Researcher: The surface covered here is a helix and neighbouring strands of a Xanthomonas FkbM-family methyltransferase, and the binder is a 75-residue miniprotein.

Target: MVDCGASIGESLTGLIGVTKGQFSRSWMIEPDRINIGTLNNVLRRYEGTPLGSKISLHRCGVGETETRVPFKHEGGHGGFIRPSGDECEPTDMIDVRPIDNIIDDAPTFIKMDIEGSELGALKGAGKTIKLCKPKMAISAYHRSTDLLDLSDLALSLNPDYKIGLRHHTTDRWDTCLYFY

Starting binder: SNLPPPSDATAIALFEAILDASDTKDPKLRAAMFDALEITLKDMLEEYERQGDKESAEIMRKLMRIASRLRNLFQ

Co-folded model of the target and the binder:
């Protein structure tokens, strides 16, 4: 599983529970330094175990190209990329990397919950999507242009996807777009 | 006279109608649903092009591409 916006590790915890640890690989991708501290504590529990060898943590955002951007670190799902040209502290900068440059194996699933960075992240996963056709779950919060743009792009990268749409009633008023 | 730009609700309703057609199991019904959608989307696209509303026309082109791709799964 590629978990873009891993936050405090809730998707990993769910994956371990549902599969009873029988997943092959998890890439956790998280730029927020507050969340990285929490995630390192979670991963310490599995250090030196076979399960831990299947999990990697990547301290970056996901996007179309390799770059560095200012980022507001808020913890949870609240962090976001600041507009270009903002003054920021050096510790407020994050690396942004294409998924194609992060993963070293064929994923079966990509999850994206990254506060409006989903289109760029999808562009940076072009080879992975074309070659592996992972199932994808992408948070698409509120605008028809996001739903249409993400769908148009995903189908251009791999025309064999089906599309599903779900409206969730969580603390986040999420619409989730599924490719399968 | 002039067709107003699609609201988000209208664009989402058209997108959901495309997904409903794609989920339809009966091949004859599915083909009829896609045919009706493609006619509707093409008529809207032509009207927005006549008005010079490039942004709305592009929304219709995206919807038409999505519909065409999903329909091709049944080729």

Modeller: Binder helices 1 and 3 cover a leucine-rich patch bordered by charged residues. Every structure and binding effect here is computed by a prediction model, not measured.

Researcher: The binder's Leu19, in helix 1, rests against target Ile163. Does p.Leu19Gln leave affinity intact?

Modeller: No, predicted affinity drops sharply. Gln19 only grazes target Ile163, Gly164 and Leu165, and binder Glu16 loses Leu165. A polar amide probably suits this greasy spot poorly.

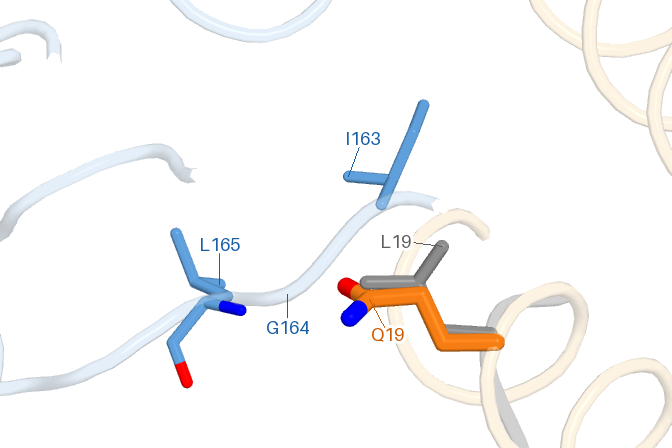
The p.Leu19Gln change beside target Ile163, Gly164 and Leu165, with the old side chain gray, the new orange and target residues blue. The close-ups each come from a single predicted structure, whose polar contacts are dashed; the text counts only contacts that most of the models share.

Researcher: Binder Ala11 brushes target Ser144, Phe15 nestles among Leu148, Ser151, Leu165 and Leu177, and Arg69 in helix 3 lies on Leu155. Better or worse after p.Ala11Thr/p.Phe15Asn/p.Arg69Leu?

Modeller: Far worse, in the prediction, which cannot place the binder reliably. Losing the phenyl ring from its hydrophobic pocket is a plausible cause, but the changes come together.

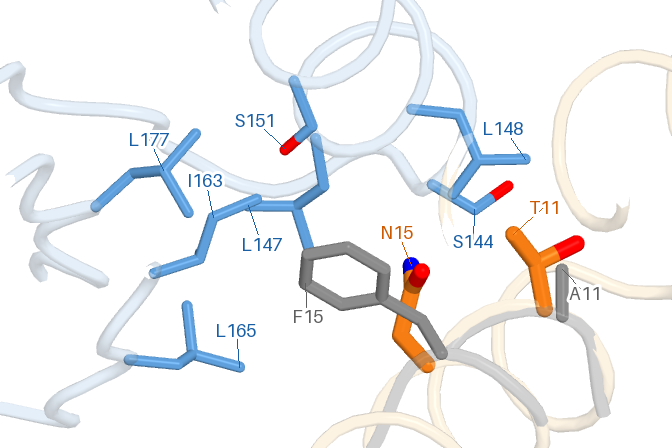
The p.Phe15Asn/p.Ala11Thr changes, overlaid on the earlier design's pose, with target Ser144, Leu148, Ser151, Leu165 and Leu177.

Researcher: Ser68, in binder helix 3, has no stable target contact. Would p.Ser68Asn improve things?

Modeller: Probably not; predicted binding looks unchanged. Asn68 stays off the target too, so the starting design remains the reference.

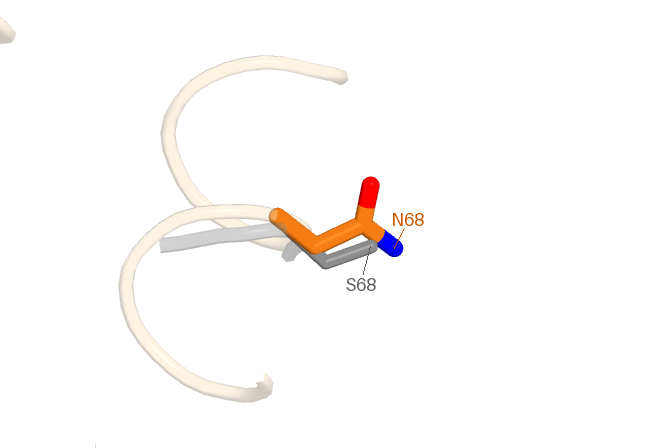
The p.Ser68Asn change, with no target residue close enough to draw.

Researcher: Binder Asp43, in helix 2, is off the interface, while Arg69 touches target Leu155. Quick check on p.Asp43Asn/p.Arg69Tyr: gain, loss or wash?

Modeller: A predicted gain, making this the reference. Tyr69 spans target Leu155 and Pro159, and binder Phe15 picks up Leu147. An aromatic face plausibly covers leucine and proline well, although Asn43, still without contacts, may contribute.

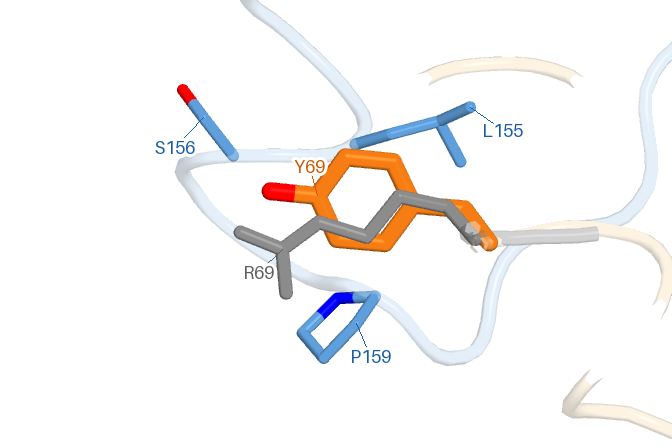
The p.Arg69Tyr change with target Leu155, Ser156 and Pro159.

Researcher: Binder Ile12, in helix 1, meets target Ser144, and Tyr69 covers Leu155 and Pro159. How would you label p.Ile12Tyr/p.Tyr69Met?

Modeller: A large predicted loss. Yet Met69 keeps both partners, while Tyr12 reaches target Ser144, Leu147, Leu165, His167 and Arg172, hydrogen-bonding to His167. These richer contacts don't explain the result.

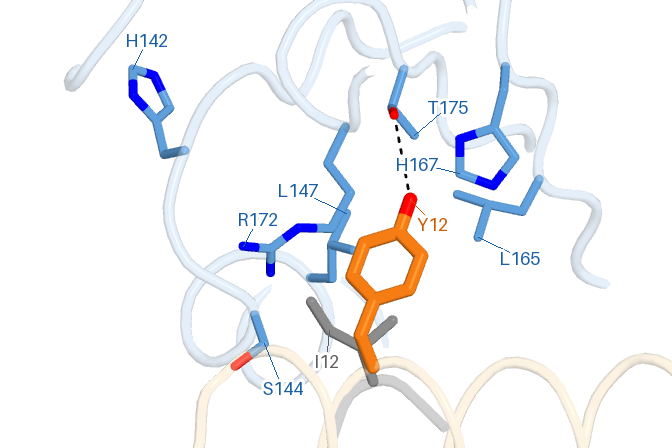
The p.Ile12Tyr change with target Ser144, Leu147, Leu165, His167 and Arg172.

Researcher: Arg50, in binder helix 2, doesn't engage the target. Summarise the consequence of p.Arg50Lys.

Modeller: Essentially unaltered binding is expected. Lys50 keeps the charge and likewise finds no partner. The reference stands.

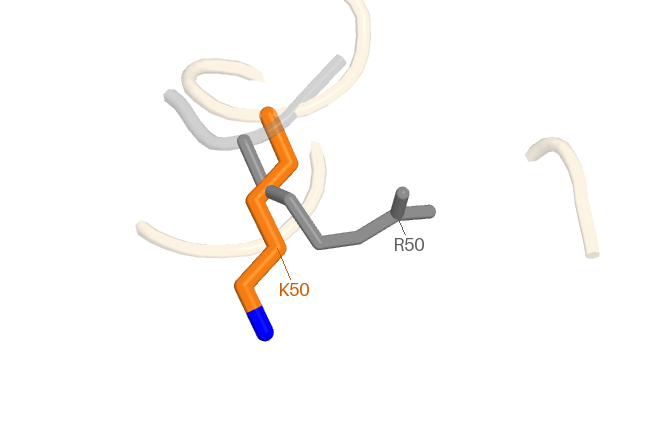
The p.Arg50Lys change, with no target residue within drawing range.

Researcher: The binder's loop residue Pro6 and helix 1 residue Ser22 lack steady partners, while Asp8 hydrogen-bonds to target Ser144. Is affinity preserved with p.Pro6Leu/p.Asp8Glu/p.Ser22Gln?

Modeller: Predicted affinity actually rises, and all three enter the reference. Glu8 bonds to the backbone of target Ser144 and forms a salt bridge with Arg172. Gln22 leans on Lys162 and hydrogen-bonds to the Ile163 backbone. Leu6 stays clear, and binder Phe15 loses Leu147. The longer polar side chains seem to reach partners that shorter ones miss.

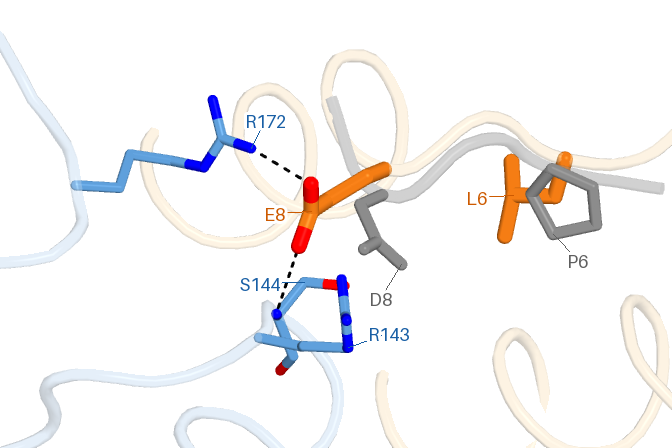
The p.Asp8Glu/p.Pro6Leu changes with target Arg143, Ser144 and Arg172.

Researcher: Binder Ile12 touches target Ser144. In helix 3, Leu70 sits on Leu155 and Ile163, and Leu73 on Asp160 and Lys162. Would p.Ile12Ala/p.Leu70Pro/p.Leu73Met bind better or worse?

Modeller: Much worse, as modelled. Ala12 and Pro70 lose hold of the target, and Met73 merely skims Lys162. Proline may also distort the helix, though no single change can be blamed.

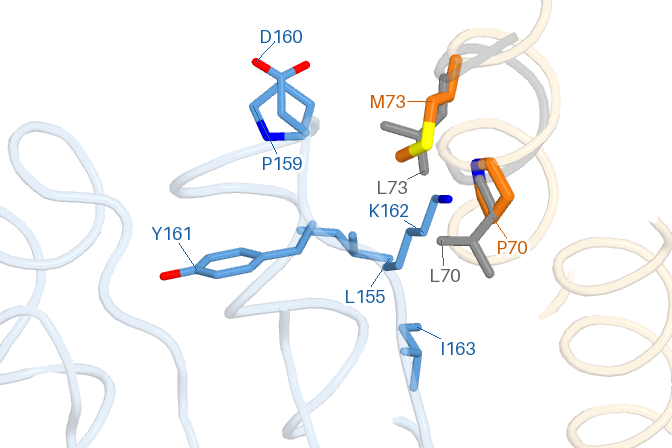
The p.Leu73Met/p.Leu70Pro changes with target Leu155, Asp160, Lys162 and Ile163.

Researcher: Ile39, in binder helix 2, has no lasting target contact. Would p.Ile39Arg make the binder better?

Modeller: Probably, yes: predicted binding improves, and this becomes the reference. Arg39 has no steady partner either, so contacts offer no explanation.

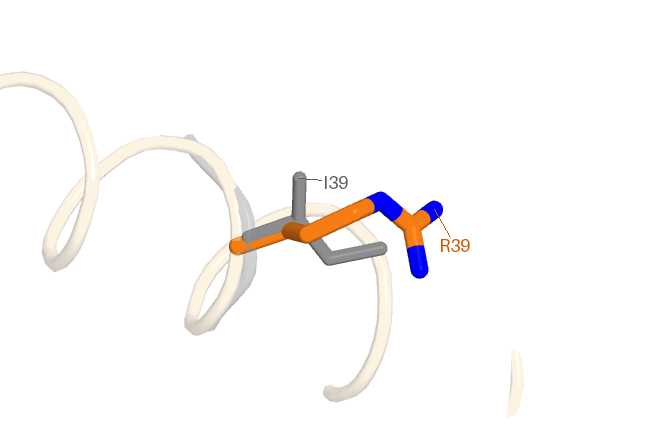
The p.Ile39Arg change, with no target residue near enough to show.

Researcher: In binder helix 3, Lys62 forms a salt bridge with target Asp149, and Phe74 grazes Lys162. Gain, loss or wash for p.Lys62Asn/p.Phe74Tyr?

Modeller: A heavy predicted loss. Asn62 hydrogen-bonds to target Asp149 and the Leu148 backbone and touches Asp152. Tyr74 still only grazes Lys162, and binder Tyr69 loses a contact with Ser156. Neutral hydrogen bonds may not replace the charge pair, but Tyr74 could also matter.

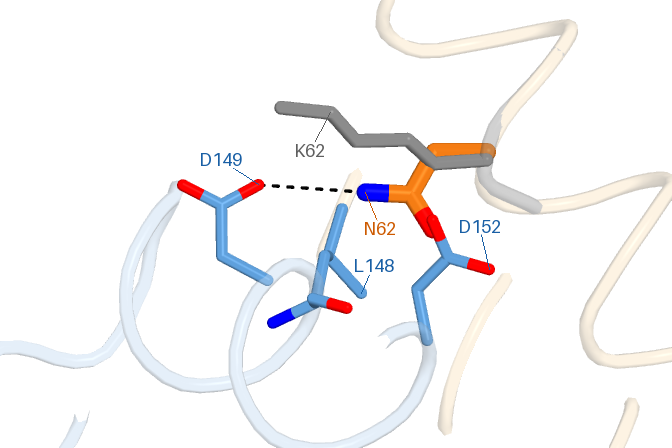
The p.Lys62Asn change with target Leu148, Asp149 and Asp152.

Researcher: Binder Phe15 fills the pocket of target Leu148, Ser151, Leu165 and Leu177, and Arg65 in helix 3 pairs with Asp152. Is p.Phe15Tyr/p.Arg65Asn a gain, a loss or neutral?

Modeller: A predicted loss. Tyr15 keeps target Leu148 and hydrogen-bonds to Ser151 but gives up Leu165 and Leu177. Asn65 hardly reaches Asp152. Either poorer hydrophobic packing or the missing salt bridge could be responsible.

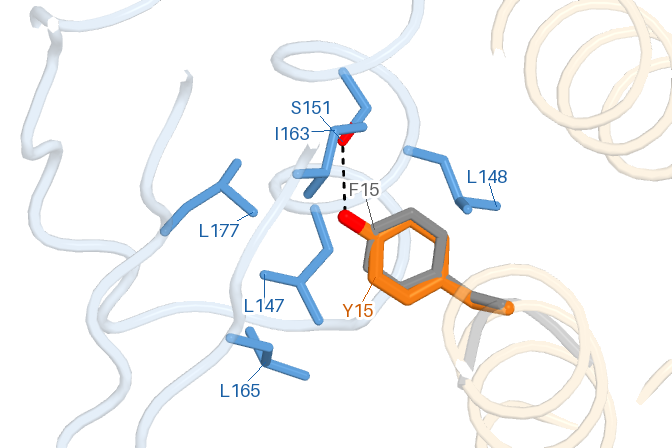
The p.Phe15Tyr change with target Leu148, Ser151, Leu165 and Leu177.

Researcher: Binder Gln22 holds target Lys162 and the Ile163 backbone. What does the reversion p.Gln22Ser do?

Modeller: It reduces predicted binding. Ser22 loses both partners, and binder Tyr69 slips off Ser156. This lone change shows that Gln22 contributes, probably because it is long enough to reach the strand.

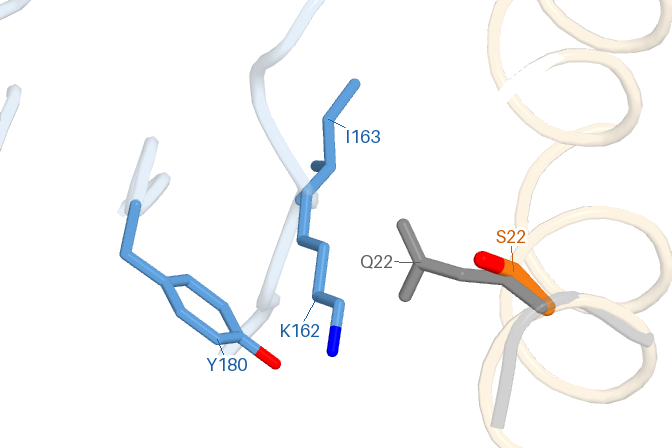
The p.Gln22Ser change with target Lys162, Ile163 and Tyr180.

Researcher: Binder Glu8 touches target Ser144 and pairs with Arg172, Gln22 holds Lys162 and Ile163, and Tyr69 covers Leu155, Ser156 and Pro159. Does affinity survive p.Glu8Asp/p.Gln22Ser/p.Tyr69Phe?

Modeller: No, predicted affinity falls steeply. Asp8 bonds to target Ser144 but misses Arg172, Ser22 has no partner, and Phe69 retains only Leu155 and Pro159. The drop exceeds that with Ser22 alone, suggesting that Glu8, the tyrosine hydroxyl or both also help.

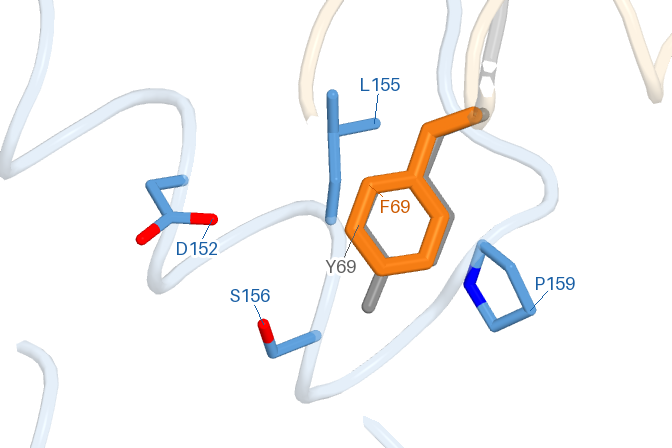
The p.Tyr69Phe change with target Asp152, Leu155, Ser156 and Pro159.

Researcher: Glu46, in binder helix 2, has no regular target partner. Better or worse after p.Glu46Lys?

Modeller: Neither; predicted binding is similar. Lys46 is also off the interface, which may be why reversing the charge matters little. The reference stays.

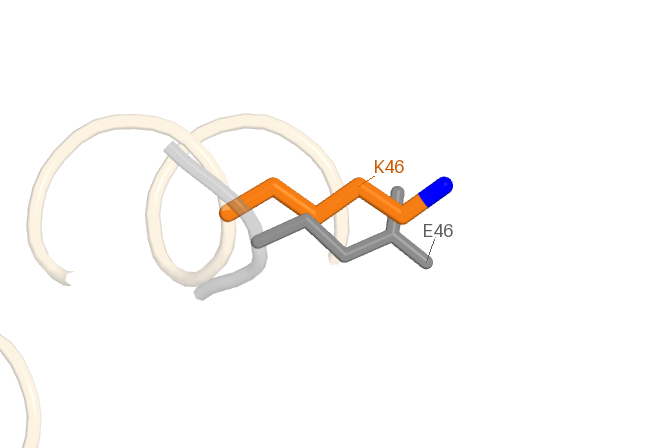
The p.Glu46Lys change, with no target residue close enough to appear.

Researcher: Binder Asp23, in helix 1, brushes target Tyr180, and Arg65 pairs with Asp152. Would p.Asp23Met/p.Arg65Lys be an improvement?

Modeller: Probably not; the prediction looks worse. Met23 still only brushes Tyr180. Lys65 keeps the salt bridge, though binder Ile66 loses its contact with Asp152. Charge alone may not suffice at position 65, or Met23 may be the problem.

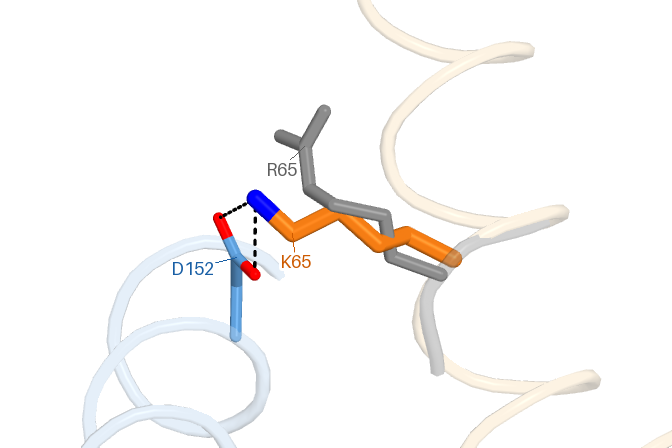
The p.Arg65Lys change with target Asp152.

Researcher: Ala31, in binder helix 2, makes no consistent target contact. Is p.Ala31Lys a gain, a loss or a wash?

Modeller: A wash, by prediction. Lys31 gains no partner and isn't carried forward.

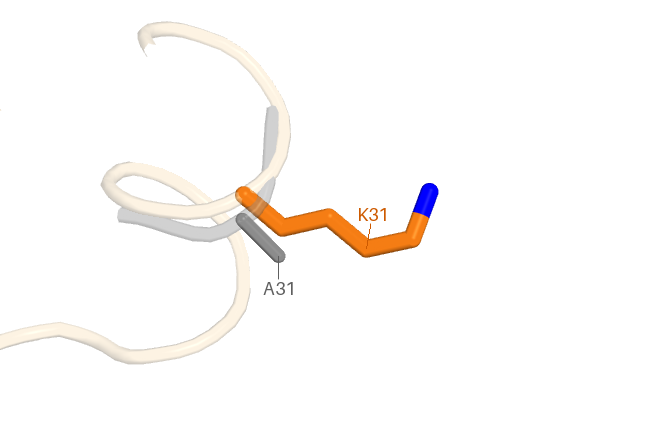
The p.Ala31Lys change, with no target residue nearby to draw.

Researcher: Which candidate is best overall?

Modeller: The one carrying p.Pro6Leu/p.Asp8Glu/p.Ser22Gln/p.Ile39Arg/p.Asp43Asn/p.Arg69Tyr. It is predicted to bind far better than the start, with a confidently modelled interface.

Final binder: SNLPPLSEATAIALFEAILDAQDTKDPKLRAAMFDALERTLKNMLEEYERQGDKESAEIMRKLMRIASYLRNLFQ

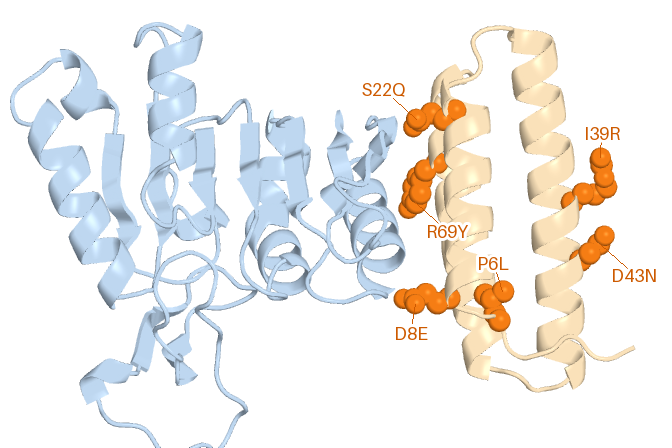
The final complex, with the target pale blue, the binder pale orange and side chains differing from the start as orange spheres.

Researcher: What does this target want from a binder?

Modeller: The predictions favor a hydrophobic centre, with binder Phe15, Leu19, Leu63, Ile66 and Leu70 covering target Leu148, Leu155, Ile163, Leu165 and Leu177, and Tyr69 extending the cover to Pro159. At the rim they favor long polar side chains: binder Glu8 for target Arg172, Gln22 for the Ile163 backbone, Lys62 for Asp149 and Arg65 for Asp152. Helix 2 tolerates the substitutions tried, and Arg39 helps for unclear reasons.

Single changes argue against glutamine at binder position 19 and serine at 22. Combined changes suggest avoiding polar groups at 15, proline at 70 and the loss of rim salt bridges. Extra contacts alone don't ensure better predicted binding.